The binder covers a mostly helical surface of its target, an RNA-binding protein from Bacteroidota. Leucines, an isoleucine, a valine and a tryptophan form a nonpolar strip there, with charged side chains alongside. The binder is a 71-residue minibinder that meets this surface with two helices.

Target: MGSYSIGEALNLLLERSKWKPKVTELRMREEWEAITSKTIAKYTRDVKLQNGVLTIYTDVAPLKQELFFGKEQLIRNINEYFKEMVVNDIVVK

Starting binder: SSPREADEREKAAFLSELRPTFEKVAQIIKDKLAALIASGASKKAIDKTRNQLRKLEKIYAIIVRAVKANQ

Predicted complex (target, then binder):
């Protein structure tokens, strides 16, 4: 009856499919600003997610340092956003 | 059939299951929204229900794009 259970039908189909990892990666890219911030999103060239490792691409050295030293909190924020353990580690390139 | 043809059949099968599931859930939310409006419910309740529908539509679009982009 709640909004959570309304959305679960699509999630159940996705969980049984081979497309869950790709959907999660695409959502990561498209929702990156909402997950992080306007500043981080502006200076992120790309994100890729494979086997729980999120690779964040940026050419801005101060941002690389911020992401590296803040990665434990960023991992928590991302997993809370998705309400599941989608990221286990972050690599900044 | 070839591996490419099998992959396209798998995509088509998933999307054919996904669409009616999305349409059913979306219609439930639309019916709830119409009832709230007709009953004079608060703006907050109406906006919350509109946001549920918008989120569902966004997630559906992302899934469709992910399936079609998976070459």
């Amino acid at each position: 009856m709640g909004s959570y259970s309304i959305g679960e039908a699509l999630n159940l189909l996705l969980e049984r499919s081979k497309w869950k990892p790709k959907v999660t990666e695409l959502r990561m890219r498209e929702e990156w600003e909402a997950i992080t911030s306007k500043t981080i999103a502006k200076y992120t060239r790309d994100v890729k997610l494979q086997n729980g490792v999120l690779t964040i691409y940026t050419d801005v050295a101060p941002l690389k340092q911020e992401l590296f030293f803040g990665k434990e909190q960023l991992i928590r924020n991302i997993n809370e956003y998705f309400k599941e353990m989608v990221v286990n580690d972050i690599v900044v390139k | 059939s070839s591996p490419r043809e099998a992959d396209e059949r798998e995509k088509a099968a998933f999307l054919s299951e996904l669409r009616p599931t999305f349409e059913k859930v979306a219609q439930i939310i639309k019916d709830k929204l119409a009832a709230l409006i007709a009953s004079g419910a608060s703006k907050k309740a109406i906006d919350k229900t509109r946001n549920q529908l918008r989120k569902l539509e966004k997630i559906y679009a992302i899934i469709v794009r992910a399936v079609k982009a998976n070459q």

Every structure and every effect on binding described here is computed rather than measured. Each variant is compared with the reference, the best design so far, which is initially the starting binder.

What happens with F14W/F22W, which enlarges two rings on the binder's first helix?

Result: Predicted affinity is far lower. In the reference, binder Phe14 lies against target Leu13, Leu14, Ser17 and Trp19, while binder Phe22 only grazes target Leu10. The variant cannot be placed reliably on the target. Crowding is plausible, but neither replacement can be blamed alone.

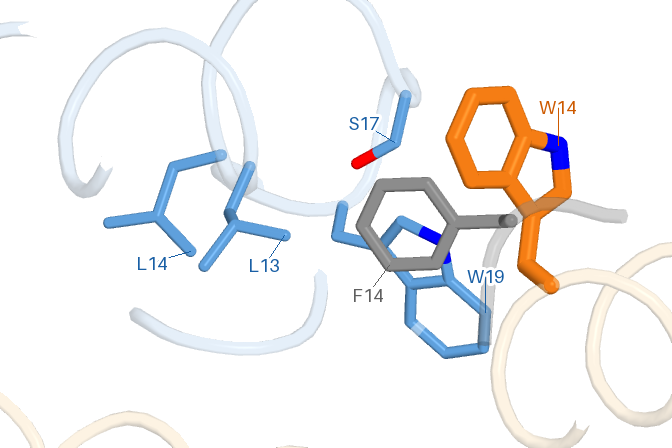
F14W beside target Leu13, Leu14, Ser17 and Trp19, with the old side chain gray, the new one orange and target residues blue. Each close-up shows one of several predicted models, with close polar atoms joined by dashes; the text counts only contacts that most of the models share.

How does I59F, on the second helix, fare?

Result: It is predicted to stabilize the complex greatly, and the variant becomes the reference. Binder Ile59 makes no consistent contact, whereas Phe59 reaches target Leu10, Asn11 and Leu14. The larger, flat side chain probably covers nonpolar surface that isoleucine cannot reach.

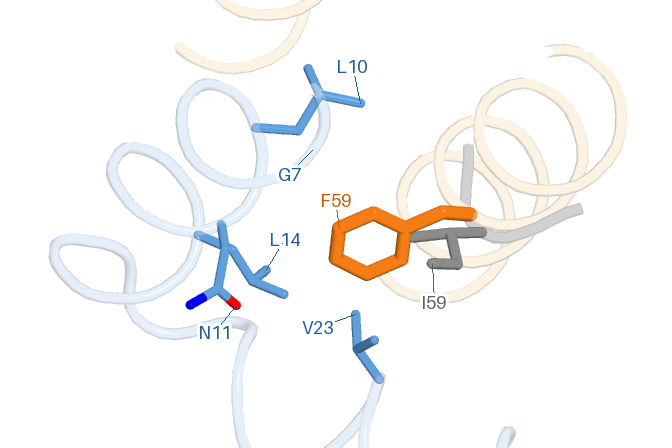
I59F near target Leu10, Asn11 and Leu14.

What about I29V/A66V, which puts a valine in each helix?

Result: Predicted affinity is higher, and both replacements are carried forward. Binder Ala66 touches target Lys22 and Val23; Val66 keeps these and adds Trp19 and Leu26. Binder position 29, meanwhile, loses its contact with target Ile6. The wider packing at 66 is the likelier cause, though it is not tested alone.

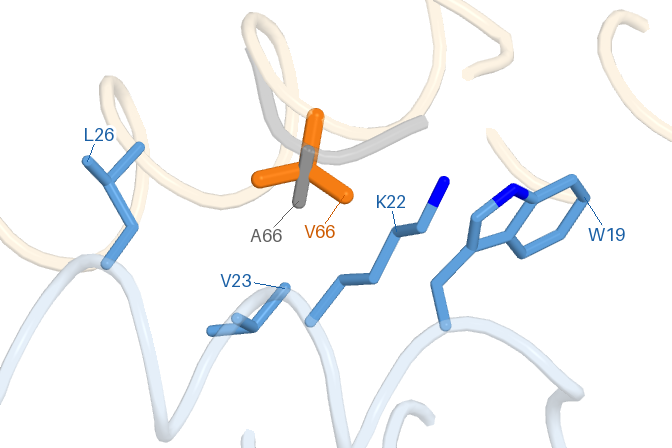
A66V among target Trp19, Lys22, Val23 and Leu26.

What does V67K do at the next position along the second helix?

Result: It is predicted to be very harmful. Binder Val67 rests on target Trp19, and with lysine no dependable arrangement of the complex emerges. A long, charged side chain presumably suits this nonpolar contact poorly, since burying a charge is costly.

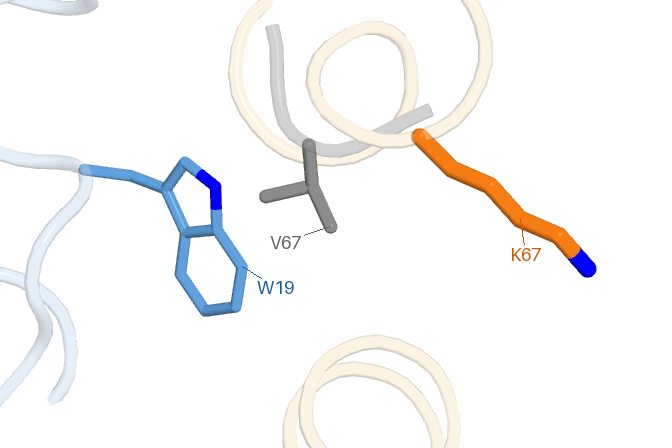
V67K, overlaid on the reference pose, beside target Trp19.

Suppose the second helix takes two hydroxyl-bearing residues, L56Y/F59T. What follows?

Result: The pair is predicted to destabilize the complex severely. Binder Tyr56 keeps the leucine's contacts with target Ile6 and Leu10 and adds Gly7. But where binder Phe59 spans target Gly7, Leu10, Asn11, Leu14 and Arg27, Thr59 only brushes Leu10 and Arg27. Binder Thr21 also loses target Leu10. Removing the ring probably explains much of the drop, in keeping with I59F.

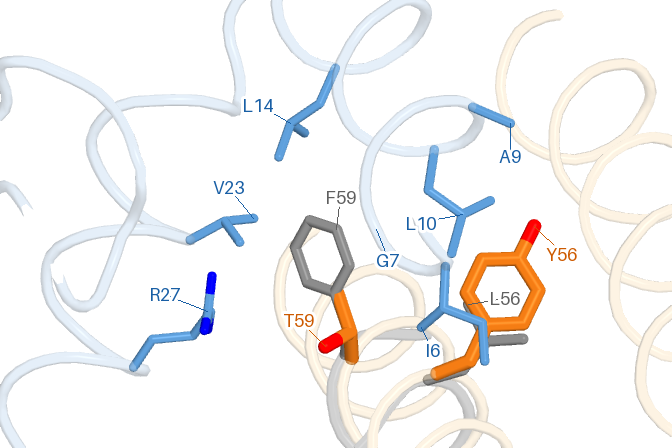
L56Y/F59T facing target Ile6, Gly7, Leu10, Leu14 and Arg27.

Does Q52E, adding a negative charge to the second helix, matter?

Result: Predicted affinity is about the same, so the reference stands. Both residues touch target Ile6, a contact that probably depends on their similar shape more than on charge.

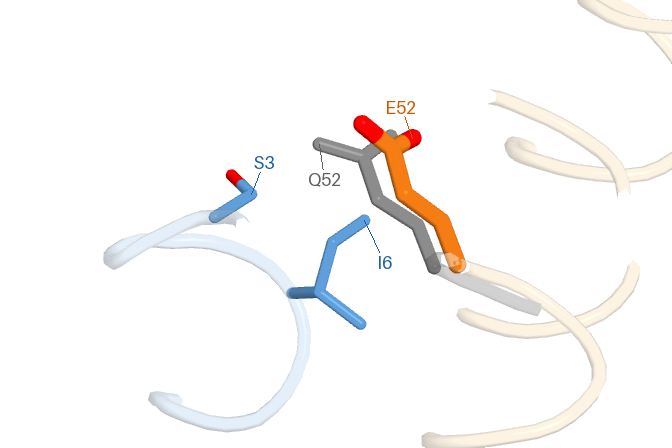
Q52E near target Ser3 and Ile6.

What comes of V25N/N70D, in the first helix and the terminal loop?

Result: The pair is predicted to be helpful and joins the reference. Binder Asn70 has no lasting contact, but Asp70 forms a salt bridge with target Lys18 and both hydrogen-bonds to and leans on target Trp19. Binder position 25 only skims target Ala9 with either residue. This points to the aspartate without isolating its effect.

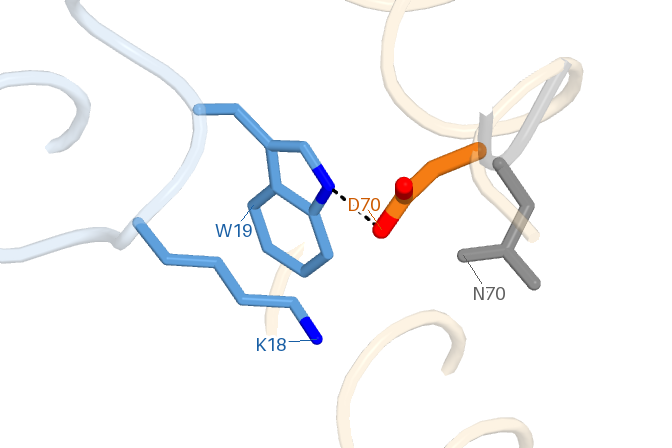
N70D beside target Lys18 and Trp19.

How does N25Q/I62T, with one replacement in each helix, compare?

Result: Predicted affinity hardly moves, and neither is kept. Binder Gln25 sits more fully against target Ala9, while binder Thr62 retains the isoleucine's contact with target Leu26 but loses Arg27. The effects may cancel, or both may be small.

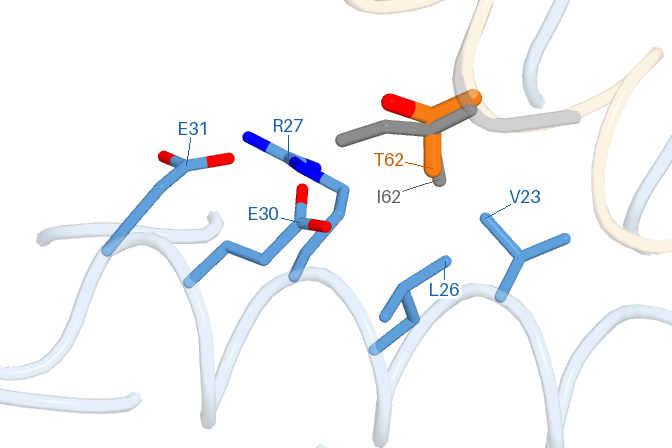
I62T near target Val23, Leu26 and Arg27.

What if F22Y adds a hydroxyl to a ring on the first helix?

Result: It is predicted to be harmless, with no gain, so Phe22 stays. Either ring lies against target Leu10, and the hydroxyl finds no new partner.

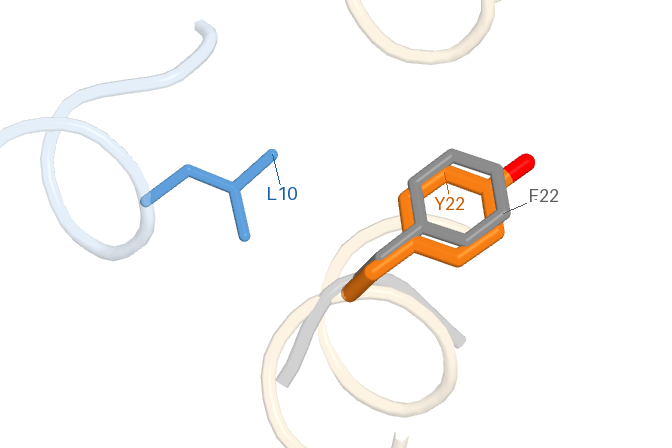
F22Y beside target Leu10.

What is the effect of R65H on the second helix?

Result: The complex is predicted to be about as stable, and the reference is unchanged. Binder Arg65 makes a salt bridge with target Glu30, whereas His65 merely grazes target Leu26. The bridge seems to contribute little, as is common when water competes for the charges.

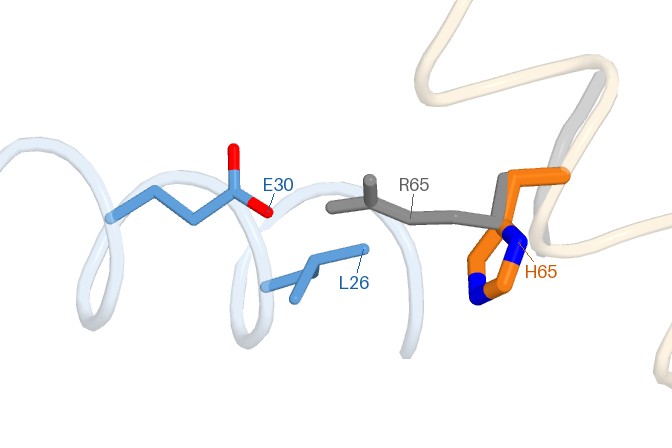
R65H near target Leu26 and Glu30.

Where does E17W/I63W, placing a tryptophan on each helix, lead?

Result: Predicted affinity is much lower. Binder position 17 adds target Leu14 to its contact with Leu13, and binder position 63 adds target Ser17, Trp19 and Lys20 to Leu14 and Val23. Other contacts shift, however. Some form, but binder Glu10 loses target Trp19, binder Phe14 loses target Leu13, and binder Leu18 trades target Leu10 for Leu14. The bulky rings may touch more of the target while disturbing the fit around them.

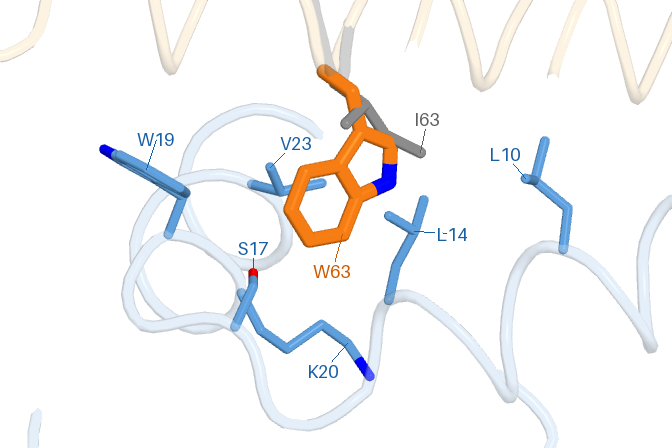
I63W among target Leu14, Ser17, Trp19, Lys20 and Val23.

Does L18M, a more flexible side chain on the first helix, make a difference?

Result: It is predicted to be neutral and is not retained. Methionine covers target Leu10 and Leu13 as leucine does, and binder Ile62 picks up target Val23 without evident benefit.

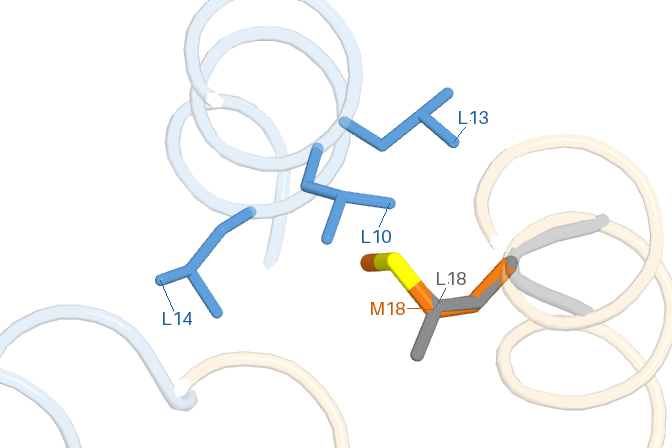
L18M facing target Leu10, Leu13 and Leu14.

And if L18A shortens that same side chain?

Result: Predicted affinity again stays level, and Leu18 remains. Alanine scarcely reaches target Leu10 and Leu13. Binder Leu56 loses target Leu10, while binder Tyr60 gains it and binder Ile62 gains target Val23, so neighbours may compensate.

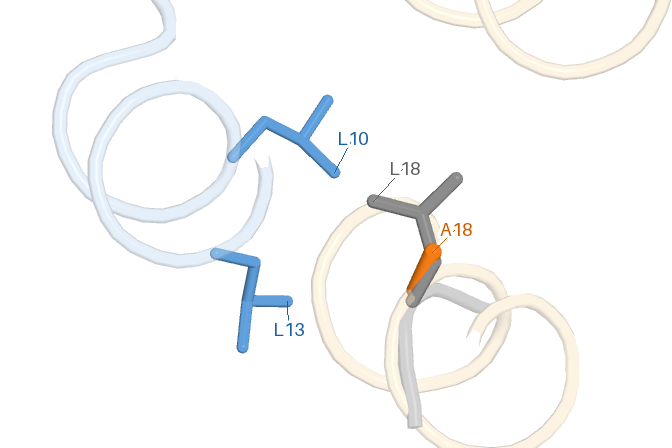
L18A facing target Leu10 and Leu13.

What happens when V29I restores the starting residue on the first helix?

Result: The reversal is predicted to be harmless but no help, so Val29 stays. Valine is only just in reach of target Ile6, and isoleucine now holds no steady contact. This supports A66V as the source of the earlier paired gain.

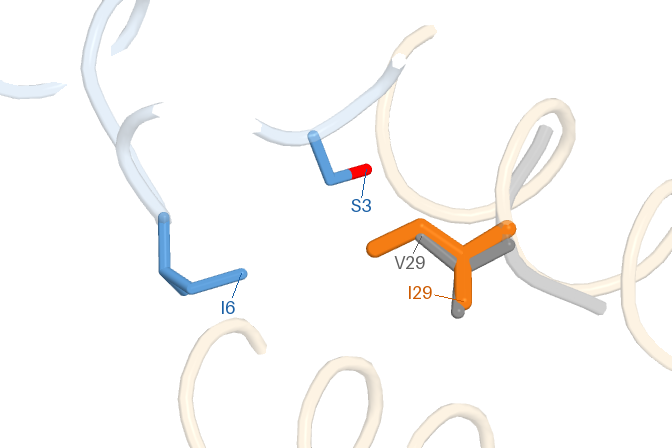
V29I near target Ser3 and Ile6.

How about D7Q/A45E, which removes a charge from the first helix and adds one to the second?

Result: Predicted affinity is essentially unchanged, and the reference holds. Binder position 7 only brushes target Lys18 either way, and neither residue at 45 engages the target consistently.

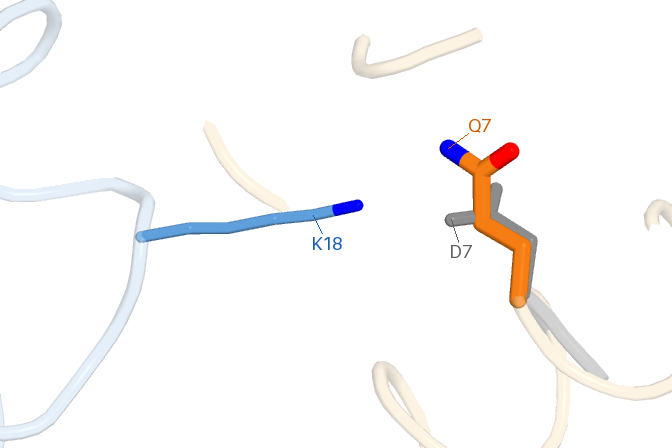
D7Q near target Lys18.

What does T21R, a long, positive side chain on the first helix, bring?

Result: It is predicted neither to stabilize nor to destabilize the complex appreciably, and it is left out. Binder Thr21 contacts target Ala9, Leu10 and Leu13, while Arg21 keeps only Leu13. The contacts do not explain why this loss is tolerated.

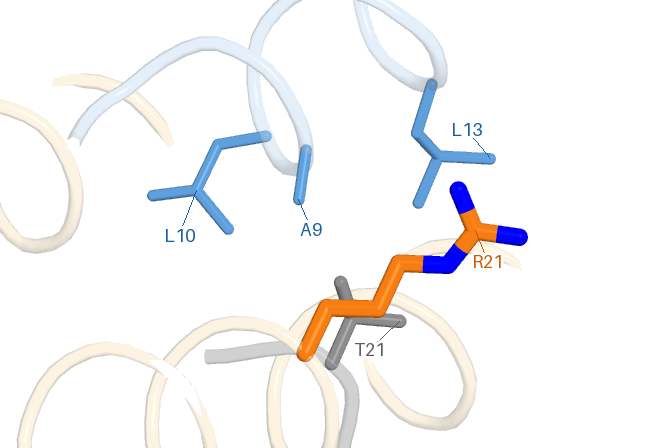
T21R beside target Ala9, Leu10 and Leu13.

The best design overall carries V25N/I29V/I59F/A66V/N70D, and its predicted affinity is far higher than that of the starting binder.

Final binder: SSPREADEREKAAFLSELRPTFEKNAQIVKDKLAALIASGASKKAIDKTRNQLRKLEKFYAIIVRVVKADQ

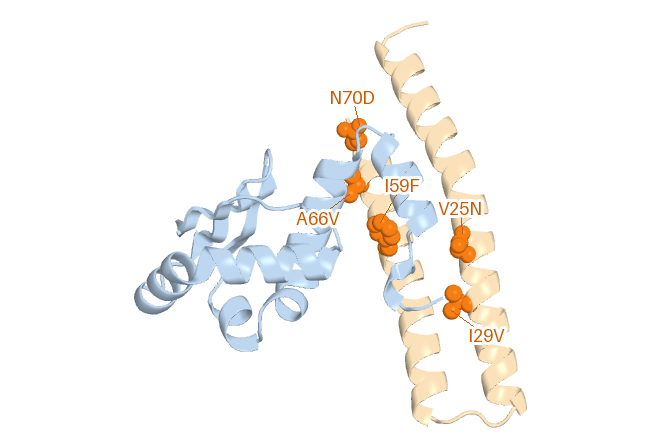
The whole final complex, with the target pale blue, the binder pale orange and side chains that differ from the start as orange spheres.

What, then, does this target want from a binder? The predictions favor well-fitted nonpolar side chains along target Leu10, Leu13, Leu14, Trp19 and Val23. The clearest case is phenylalanine at binder position 59, with binder Phe14, Ile63 and Val67 continuing the packing. On evidence from paired replacements, they also favor valine at binder position 66 and aspartate at 70, the latter facing target Lys18 and Trp19.

Binder positions 18, 21, 29, 52 and 65 tolerate the alternatives tried, and 22 accepts tyrosine. The predictions disfavor lysine at 67, the pair that removes the ring at 59, and paired tryptophans at 14 and 22 or at 17 and 63. Added bulk appears to help where it reaches uncovered surface, and to be risky where the interface is already filled.